Ranking minibinder variants against an ANTAR domain-containing protein

The starting design is a 65-residue minibinder that lays its first two helices against a mostly helical surface of its target, an ANTAR domain-containing protein from Actinomycetes.

Target sequence: MAPEVPAGDQLMTVFARMGGLLLSEDTVGSTLTLLTSVATHAVPRAAGAGVTLTGSGGGPQSVAASGPLVLTADALQYQLDEGPCLAAWADRAVVRADDLGAEDRWPRWTPAARAAGVHAVVSAPLVAGDAAVGALKVYGASPGAFTTGDEHVLALLAAQAAVLVTNVQSYRRAGRLGEDLRATLRRRDVVNQAKGVIMGRDGTTEEAAFAHLLALAHRDGVSVHDAATRLVTGAHRRTR

Starting binder: SDYADNGMSLLSSLSPYLTHDRLDAIMREVVEHIRENDPRQIEVLRREIIASGSERLLELFRKYI

Co-folded model of the target and the binder:
């Protein structure tokens, strides 16, 4: 027996959770922007904050950047395929560099980021359950800008961002499942209509009408749904 | 109430871990964010803060309305 879609109560639980969550796309973008704004105020020496997520093209993308310093430092990480946010995401661990003047983990990113005015960074992964979905970072304009307390605050904000991002992903998946379910129900409706047409025309049982429909589908090399649709569409035209 | 609910979630989750000054700054950012996007939700936030029972959050909220 092939694996099946999760049981109906699991599906209904997903829809109920999504119904109680704030999942509009406009609100998600605004909420991530609130999170990065909050990060710059909760971590007073942050020169900027931003989020790294998977973009529509599949690679990392800067989201909700508080300003151009963040956009520049982020873009350098993605272009060079190295840096603190990519490391935090991959390792599922907070990454902190107190002085980019003494940092050797990212030999290409570090001098480019320093030239752009970045001298310190903390990046916390967006982890929900077992999945890492991105990173939240703050950049500092001075060495030693950040404390362990700042790191803790950023980790708390990253946990909130992770929940938000994961809920949006679940909402989109459940929306596709809801569309698939509605399409499945529509297919069953047309098959039932086709059975009714055959039963009324030929005076047969429902089981015999279904067997007839299967035979038509097989003969014509089409799905049962397509055979049913042809029959229903043809019956409407002929009786009119 | 999307903006109010998200603001309340941030305030409640961070409140036990932040100093007064940092929480005050966050309250300001939450209130201003709501005003910029949907000022009608300020009243929703007020009700949520009252329902939480947090005198600390209520005192801070009142500074910015």
């Amino acid at each position: 027996m092939a694996p099946e879609v999760p049981a109906g109560d699991q599906l209904m639980t997903v829809f109920a959770r999504m119904g109680g969550l704030l999942l509009s796309e406009d609100t998600v973008g605004s909420t991530l922007t609130l999170l990065t704004s909050v990060a710059t105020h909760a971590v007073p020496r942050a020169a900027g904050a931003g989020v790294t997520l998977t973009g529509s093209g599949g690679g990392p993308q800067s989201v909700a950047a508080s300003g151009p310093l963040v956009l520049t430092a982020d873009a350098l990480q993605y272009q060079l395929d190295e840096g603190p946010c990519l490391a935090a995401w991959a390792d599922r661990a907070v990454v902190r560099a107190d002085d980019l003047g003494a940092e050797d983990r990212w030999p290409r990113w570090t001098p480019a980021a320093r030239a752009a005015g970045v001298h310190a960074v903390v990046s916390a992964p967006l982890v929900a359950g077992d999945a890492a979905v991105g990173a939240l970072k703050v950049y500092g304009a001075s060495p030693g800008a950040f404390t362990t307390g700042d790191e803790h605050v950023l980790a708390l904000l990253a946990a909130q961002a992770a929940v938000l991002v994961t809920n949006v992903q679940s909402y989109r998946r459940a929306g596709r499942l809801g569309e698939d379910l509605r399409a499945t129900l529509r297919r069953r409706d047309v098959v039932n209509q086709a059975k009714g047409v055959i039963m009324g025309r030929d005076g047969t049982t429902e089981e015999a009408a279904f067997a007839h429909l299967l035979a038509l589908a097989h003969r014509d090399g089409v799905s049962v749904h397509d055979a049913a649709t042809r029959l229903v569409t043809g019956a409407h035209r002929r009786t009119r | 109430s999307d903006y109010a609910d998200n603001g309340m979630s941030l305030l409640s989750s961070l409140s036990p871990y932040l100093t007064h000054d940092r929480l005050d700054a966050i309250m300001r950012e939450v209130v201003e964010h709501i005003r910029e996007n949907d000022p009608r939700q300020i009243e929703v936030l007020r009700r949520e803060i009252i329902a939480s029972g947090s005198e600390r959050l209520l005192e801070l909220f009142r500074k910015y309305i």

The binder's first helix runs from target Leu22 and Thr27 past Leu34, Leu35 and Gln160 to Leu156. Its second helix follows the target from Ser30 to Ala42. All structures and binding outcomes here are predictions from modeled complexes, and none has been measured. Each round makes a mutation in the parent, the best design so far, and compares the two.

What does H33S, in the binder's second helix, do? Predicted affinity is lower. The parent's histidine rests against target Ser30 and Leu34, whereas the serine variant cannot be placed reliably. Serine is probably too short to cover that patch, and His33 stays.

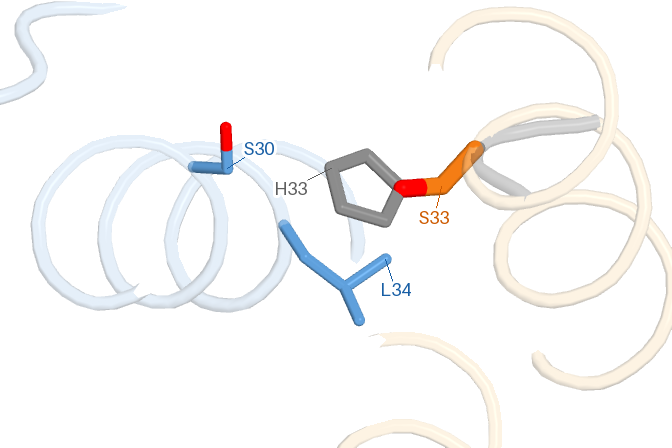
H33S overlaid on the parent's pose, with the old side chain in gray, the new one in orange, and target Ser30 and Leu34 in blue. These views use one predicted model apiece and draw its polar contacts as dashes; the text follows the consensus of the predictions, so the two can differ.

How does Y3K, early in the first helix, fare? It is expected to reduce affinity. Binder Tyr3 only grazes target Ser30, and the lysine variant has no dependable modeled position, so the contacts do not explain the loss. Tyrosine is retained.

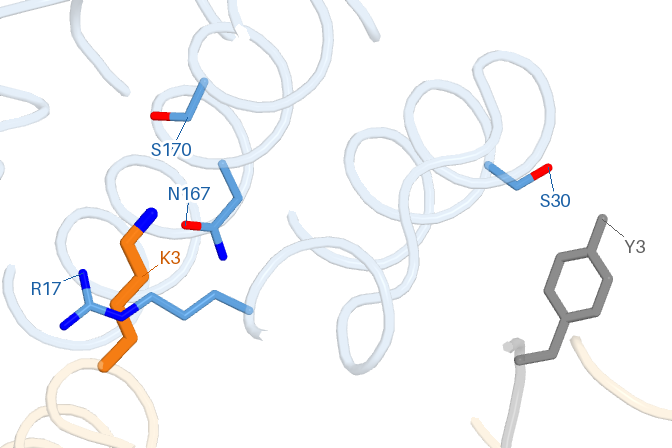
Y3K overlaid on the parent's pose, with target Arg17, Ser30, Asn167 and Ser170.

What happens with H33F? Predicted affinity is about the same, and the parent stands. Phenylalanine lies against target Ser30 and Leu34 as histidine does, suggesting that either flat ring can serve. Elsewhere, binder Asp2 loses its contact with target Leu22 and its hydrogen bond to Thr27.

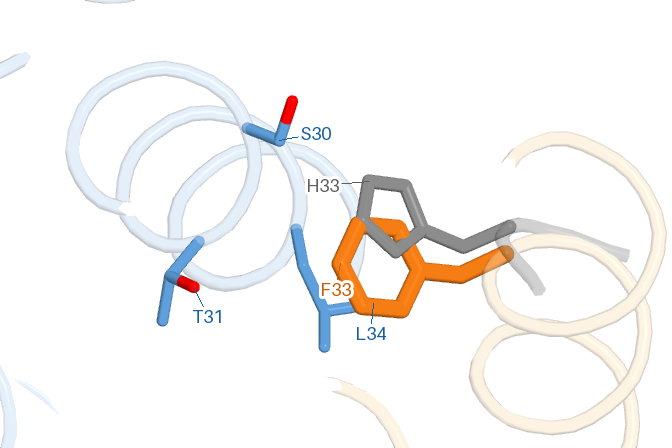
H33F beside target Ser30, Thr31 and Leu34.

What is the effect of L18Y, in the loop between the two helices? It brings a large predicted loss and is dropped. Leucine sits against target Val153, but no trustworthy arrangement emerges for the tyrosine variant. A longer, rigid side chain tipped with a hydroxyl may fit poorly in this nonpolar spot.

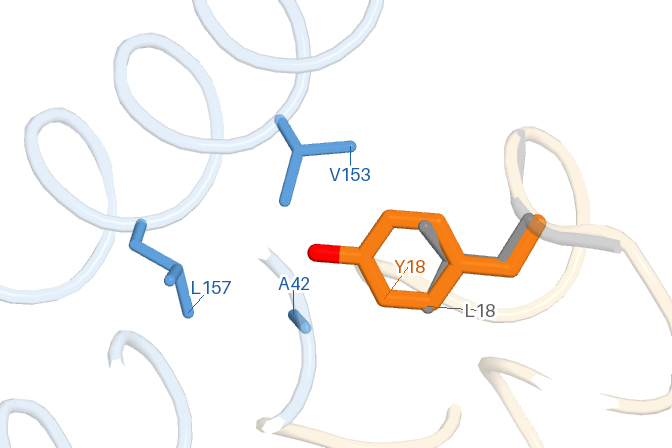
L18Y overlaid on the parent's pose, with target Ala42, Val153 and Leu157.

How does A25L, in the second helix, compare? Predicted affinity hardly moves, so Ala25 remains. Leucine turns alanine's glancing touch on target His41 into fuller packing. Binder Ile26 also meets that histidine, while binder Leu18 shifts from target Val153 to Ala42. Added contact alone does not guarantee a better design.

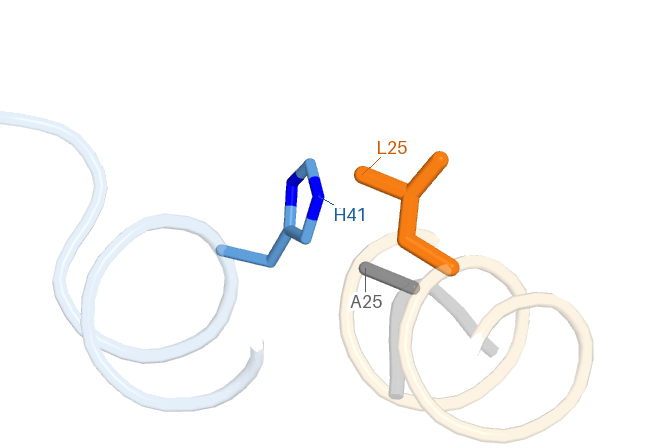
A25L next to target His41.

What follows from R22F, early in the second helix? Predicted affinity is much lower, and arginine stays. In the parent it forms a salt bridge with target Asp150 and a hydrogen bond to the backbone of target Ala42. Phenylalanine's side chain can make neither, a plausible cause, although the variant's placement is uncertain.

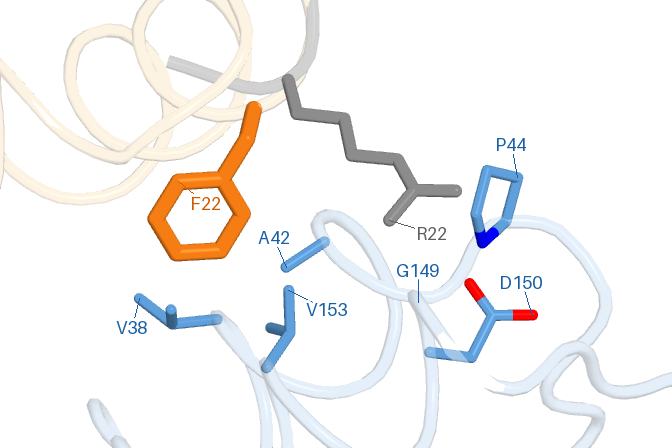
R22F overlaid on the parent's pose, with target residues including Ala42, Pro44 and Asp150.

Where does I26Y, a turn farther along, rank? It is expected to reduce affinity sharply and is set aside. Isoleucine nestles against target Val38 and Ala42, both small and nonpolar. The variant finds no convincing position, perhaps because tyrosine needs more room than the facing helices allow.

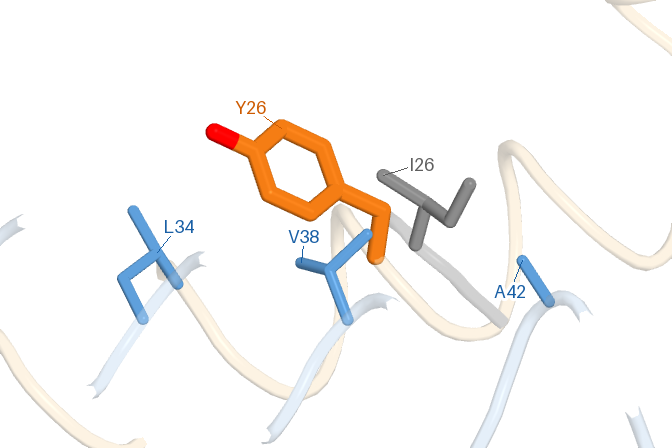
I26Y overlaid on the parent's pose, with target Leu34, Val38 and Ala42.

What does L10V do in the middle of the first helix? The result is a predicted loss, so Leu10 is kept. Leucine reaches target Leu34, Leu35 and Gln160, while the valine complex is too uncertain to read. Valine is also nonpolar, but it is shorter and less favorable in helices, and either difference could matter.

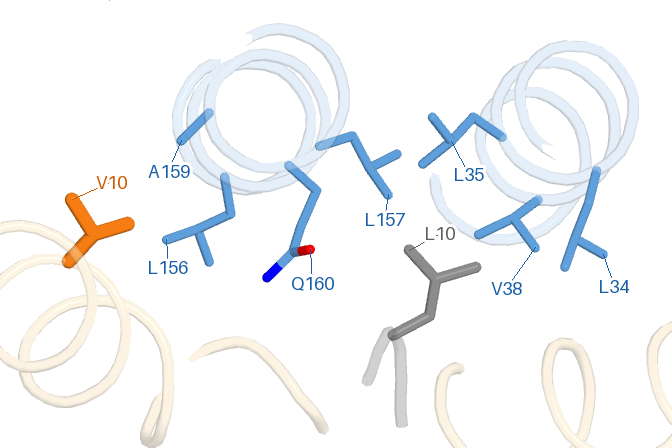
L10V overlaid on the parent's pose, with target residues including Leu34, Leu35 and Gln160.

How does D2F, at the start of the first helix, fare? Predicted affinity is much higher, and this variant becomes the parent. Aspartate touches target Leu22 and Thr27 and hydrogen-bonds to the latter. Phenylalanine gives up that bond and packs against target Thr27, Thr31 and Leu164, probably burying nonpolar surface that a small, charged side chain covers poorly.

Other contacts shift too. Binder Tyr3 gains a hydrogen bond to target Thr27, binder Asn6 switches its bond from target Thr31 to Gln160, and binder Ser13 loses its bond to that glutamine. Binder Leu18 moves from target Val153 to Ala42.

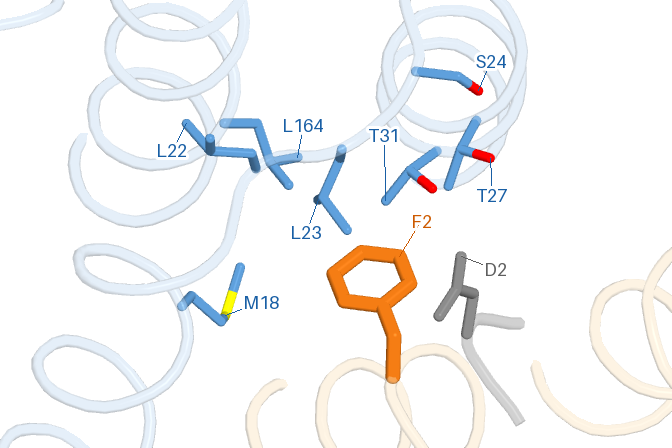
D2F among target residues including Leu22, Thr27, Thr31 and Leu164.

What happens with F2H at the same position? A large predicted loss follows, and Phe2 stays. Histidine contacts target Leu21 and Thr27 but leaves Thr31 and Leu164. Binder Tyr3 loses its hold on target Thr27, and binder Asn6 returns from target Gln160 to Thr31, though binder Leu14 picks up target Leu157. A smaller, more polar ring seems a poor match here.

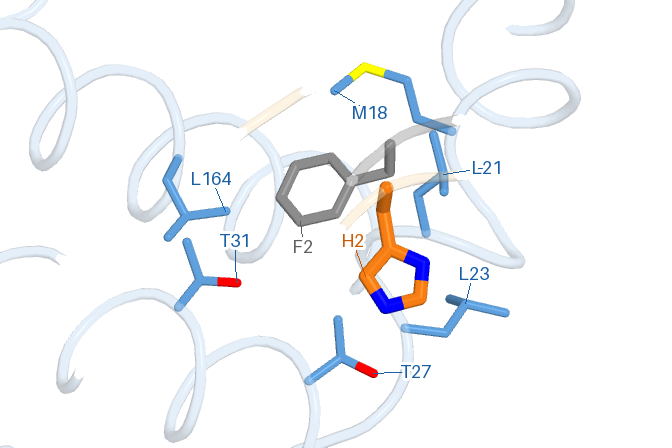
F2H with target residues including Leu21, Thr27, Thr31 and Leu164.

What is the effect of Y3V next door? It is expected to reduce affinity greatly and is not kept. In this parent, Tyr3 both leans on target Thr27 and hydrogen-bonds to it. The variant cannot be positioned with confidence. Since lysine also fares worse, tyrosine's ring, its hydroxyl or both may be needed.

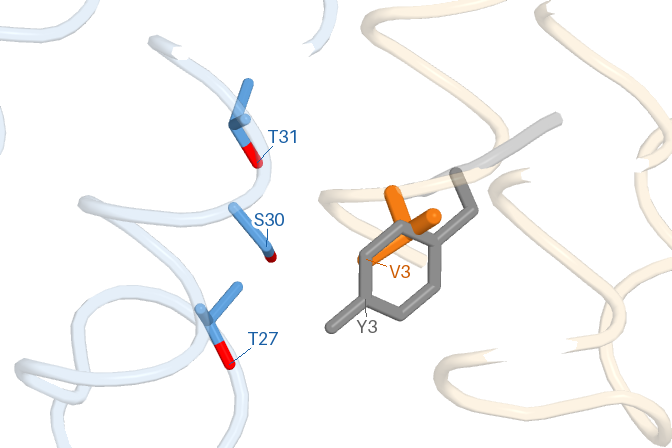
Y3V overlaid on the parent's pose, with target Thr27, Ser30 and Thr31.

How does Y17T, at the end of the first helix, compare? Predicted affinity is essentially unchanged, and the parent stands. Tyrosine lies against target His152 and Leu156, whereas threonine only brushes these and Val153. Binder Arg22 regains its hydrogen bond to the backbone of target Ala42. The tyrosine's packing may contribute little, or that bond may offset its removal.

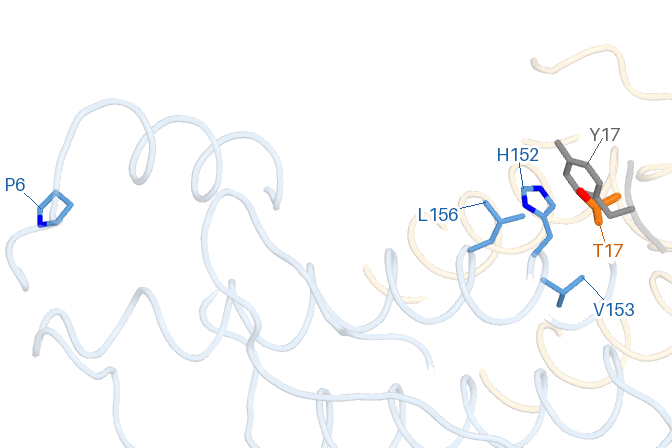
Y17T near target Pro6, His152, Val153 and Leu156.

What does H33L do? Predicted affinity is far lower, so histidine remains. In this parent it hydrogen-bonds to the backbone of target Ser30 and rests on Leu34; the leucine variant yields no reliable complex. Taken with the serine and phenylalanine results on the earlier parent, this suggests that a flat ring matters more than nonpolar character alone.

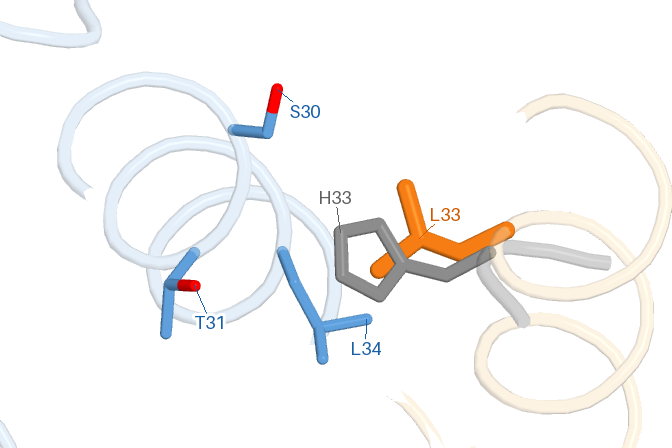
H33L overlaid on the parent's pose, with target Ser30, Thr31 and Leu34.

What follows from N6V, in the first helix? There is no clear predicted gain or loss, and Asn6 stays. Asparagine hydrogen-bonds to target Gln160 through both side chain and backbone, while valine instead packs against target Thr31. Binder Arg22 also recovers its salt bridge with target Asp150. These exchanges may roughly cancel.

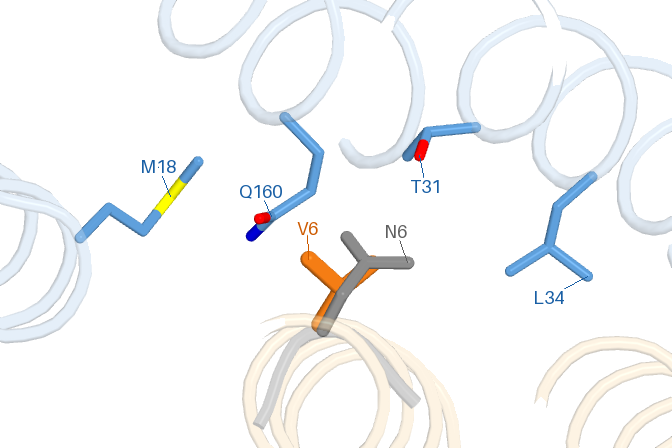
N6V with target Met18, Thr31, Leu34 and Gln160.

Where does E29L, in the second helix, rank? It is expected to enhance affinity and joins D2F in the parent. Glutamate hydrogen-bonds to target Ser37 and touches His41. Leucine loses the bond but packs against both and reaches target Val38, while binder Ile26 gains contact with target His41. A nonpolar side chain probably covers this surface without the cost of partly burying a charge.

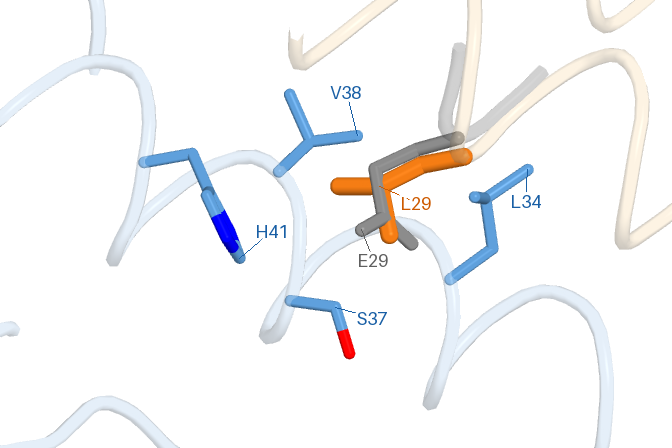
E29L beside target Leu34, Ser37, Val38 and His41.

How does I26V fare? Predicted affinity stays about level, and Ile26 is retained. Isoleucine now contacts target Val38, His41 and Ala42, of which valine keeps only Val38. Set beside the tyrosine result, this suggests that the position tolerates a little trimming much better than a bulky ring.

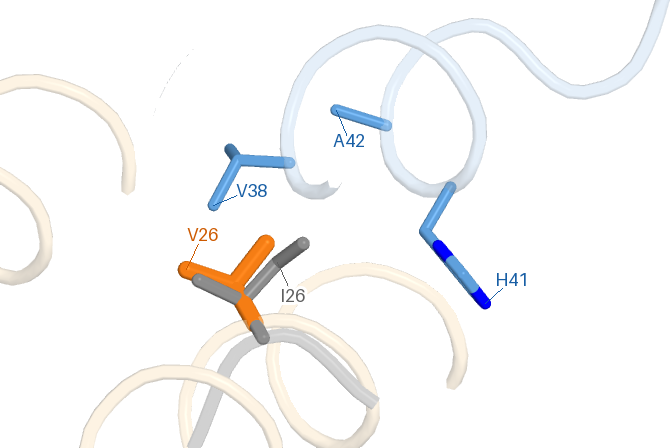
I26V with target Val38, His41 and Ala42.

What is the effect of S9N, in the first helix? It is expected to leave affinity much as it is, so serine stays. Serine only skims target Val14, Phe15 and Gln160, and asparagine skims just Gln160. Neither small polar side chain appears to contribute much in this parent.

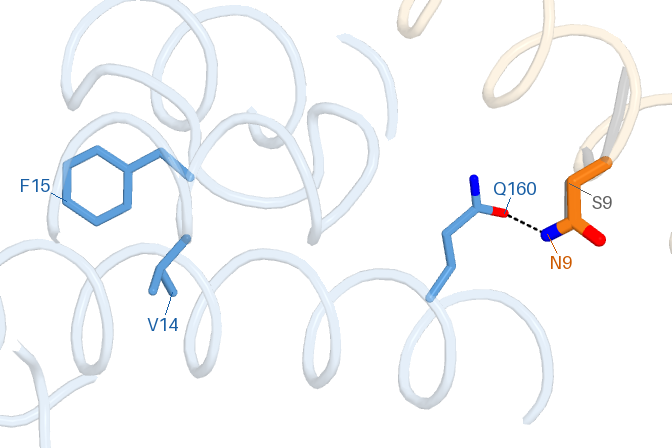
S9N near target Val14, Phe15 and Gln160.

What happens with N6Y? Predicted affinity is similar, and the parent is unchanged. Tyrosine trades asparagine's hydrogen bonds with target Gln160 for a bond to that residue's backbone and packing against target Thr31, Leu35, Gln160 and Leu164. Binder His33 also gains a hydrogen bond to target Thr31. The contacts do not explain why the broader packing brings no benefit.

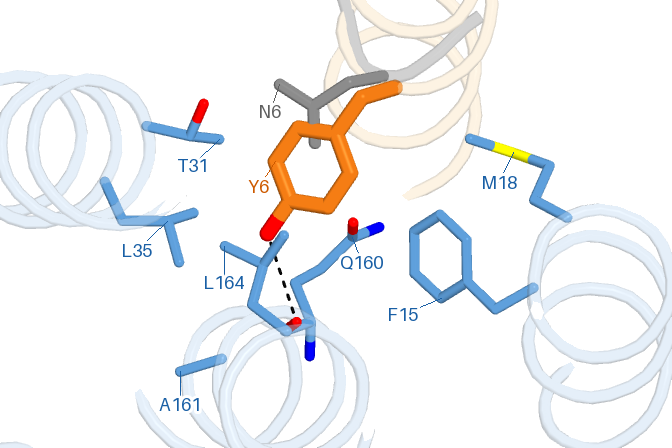
N6Y among target residues including Thr31, Leu35, Gln160 and Leu164.

The best design overall is D2F+E29L, with much higher predicted affinity than the start and a confidently modeled interface.

Final binder: SFYADNGMSLLSSLSPYLTHDRLDAIMRLVVEHIRENDPRQIEVLRREIIASGSERLLELFRKYI

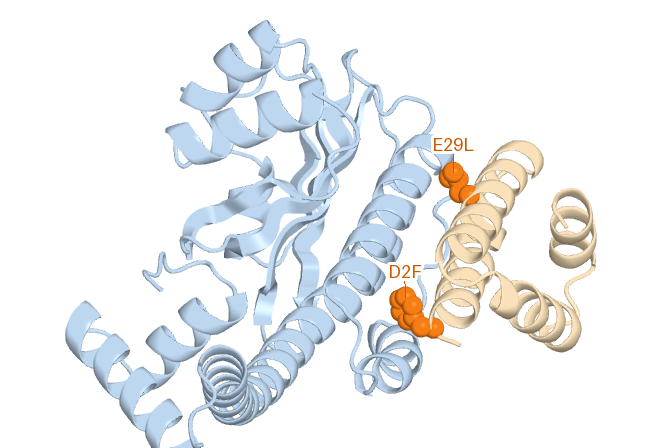
The whole final complex, with the target in pale blue, the binder in pale orange, and the D2F+E29L side chains as orange spheres.

Against this target, the predictions favor nonpolar side chains over acidic ones at binder positions 2 and 29. Phe2 brings the larger predicted gain and, in the final complex, packs against target Met18, Leu23, Thr27, Thr31 and Leu164. Leu29 covers target Ser37, Val38 and His41. Alongside them, the models favor aliphatic residues of moderate size: binder Leu10 against target Leu34 and Leu35, Leu18 in the binder's loop, and isoleucine or valine at binder position 26 against target Val38.

The predictions also favor keeping binder Tyr3 beside target Thr27, a histidine or phenylalanine ring at binder position 33 over target Leu34, and binder Arg22. That arginine's polar contacts vary between models, and it finally rests against target Pro44. Binder positions 6, 9, 17 and 25 accept the mutations tried with little predicted change. The choices to avoid, according to the models, are bulky aromatic rings at 18, 22 and 26, valine at 10, aspartate or histidine at 2, and removal of the ring at 3 or 33.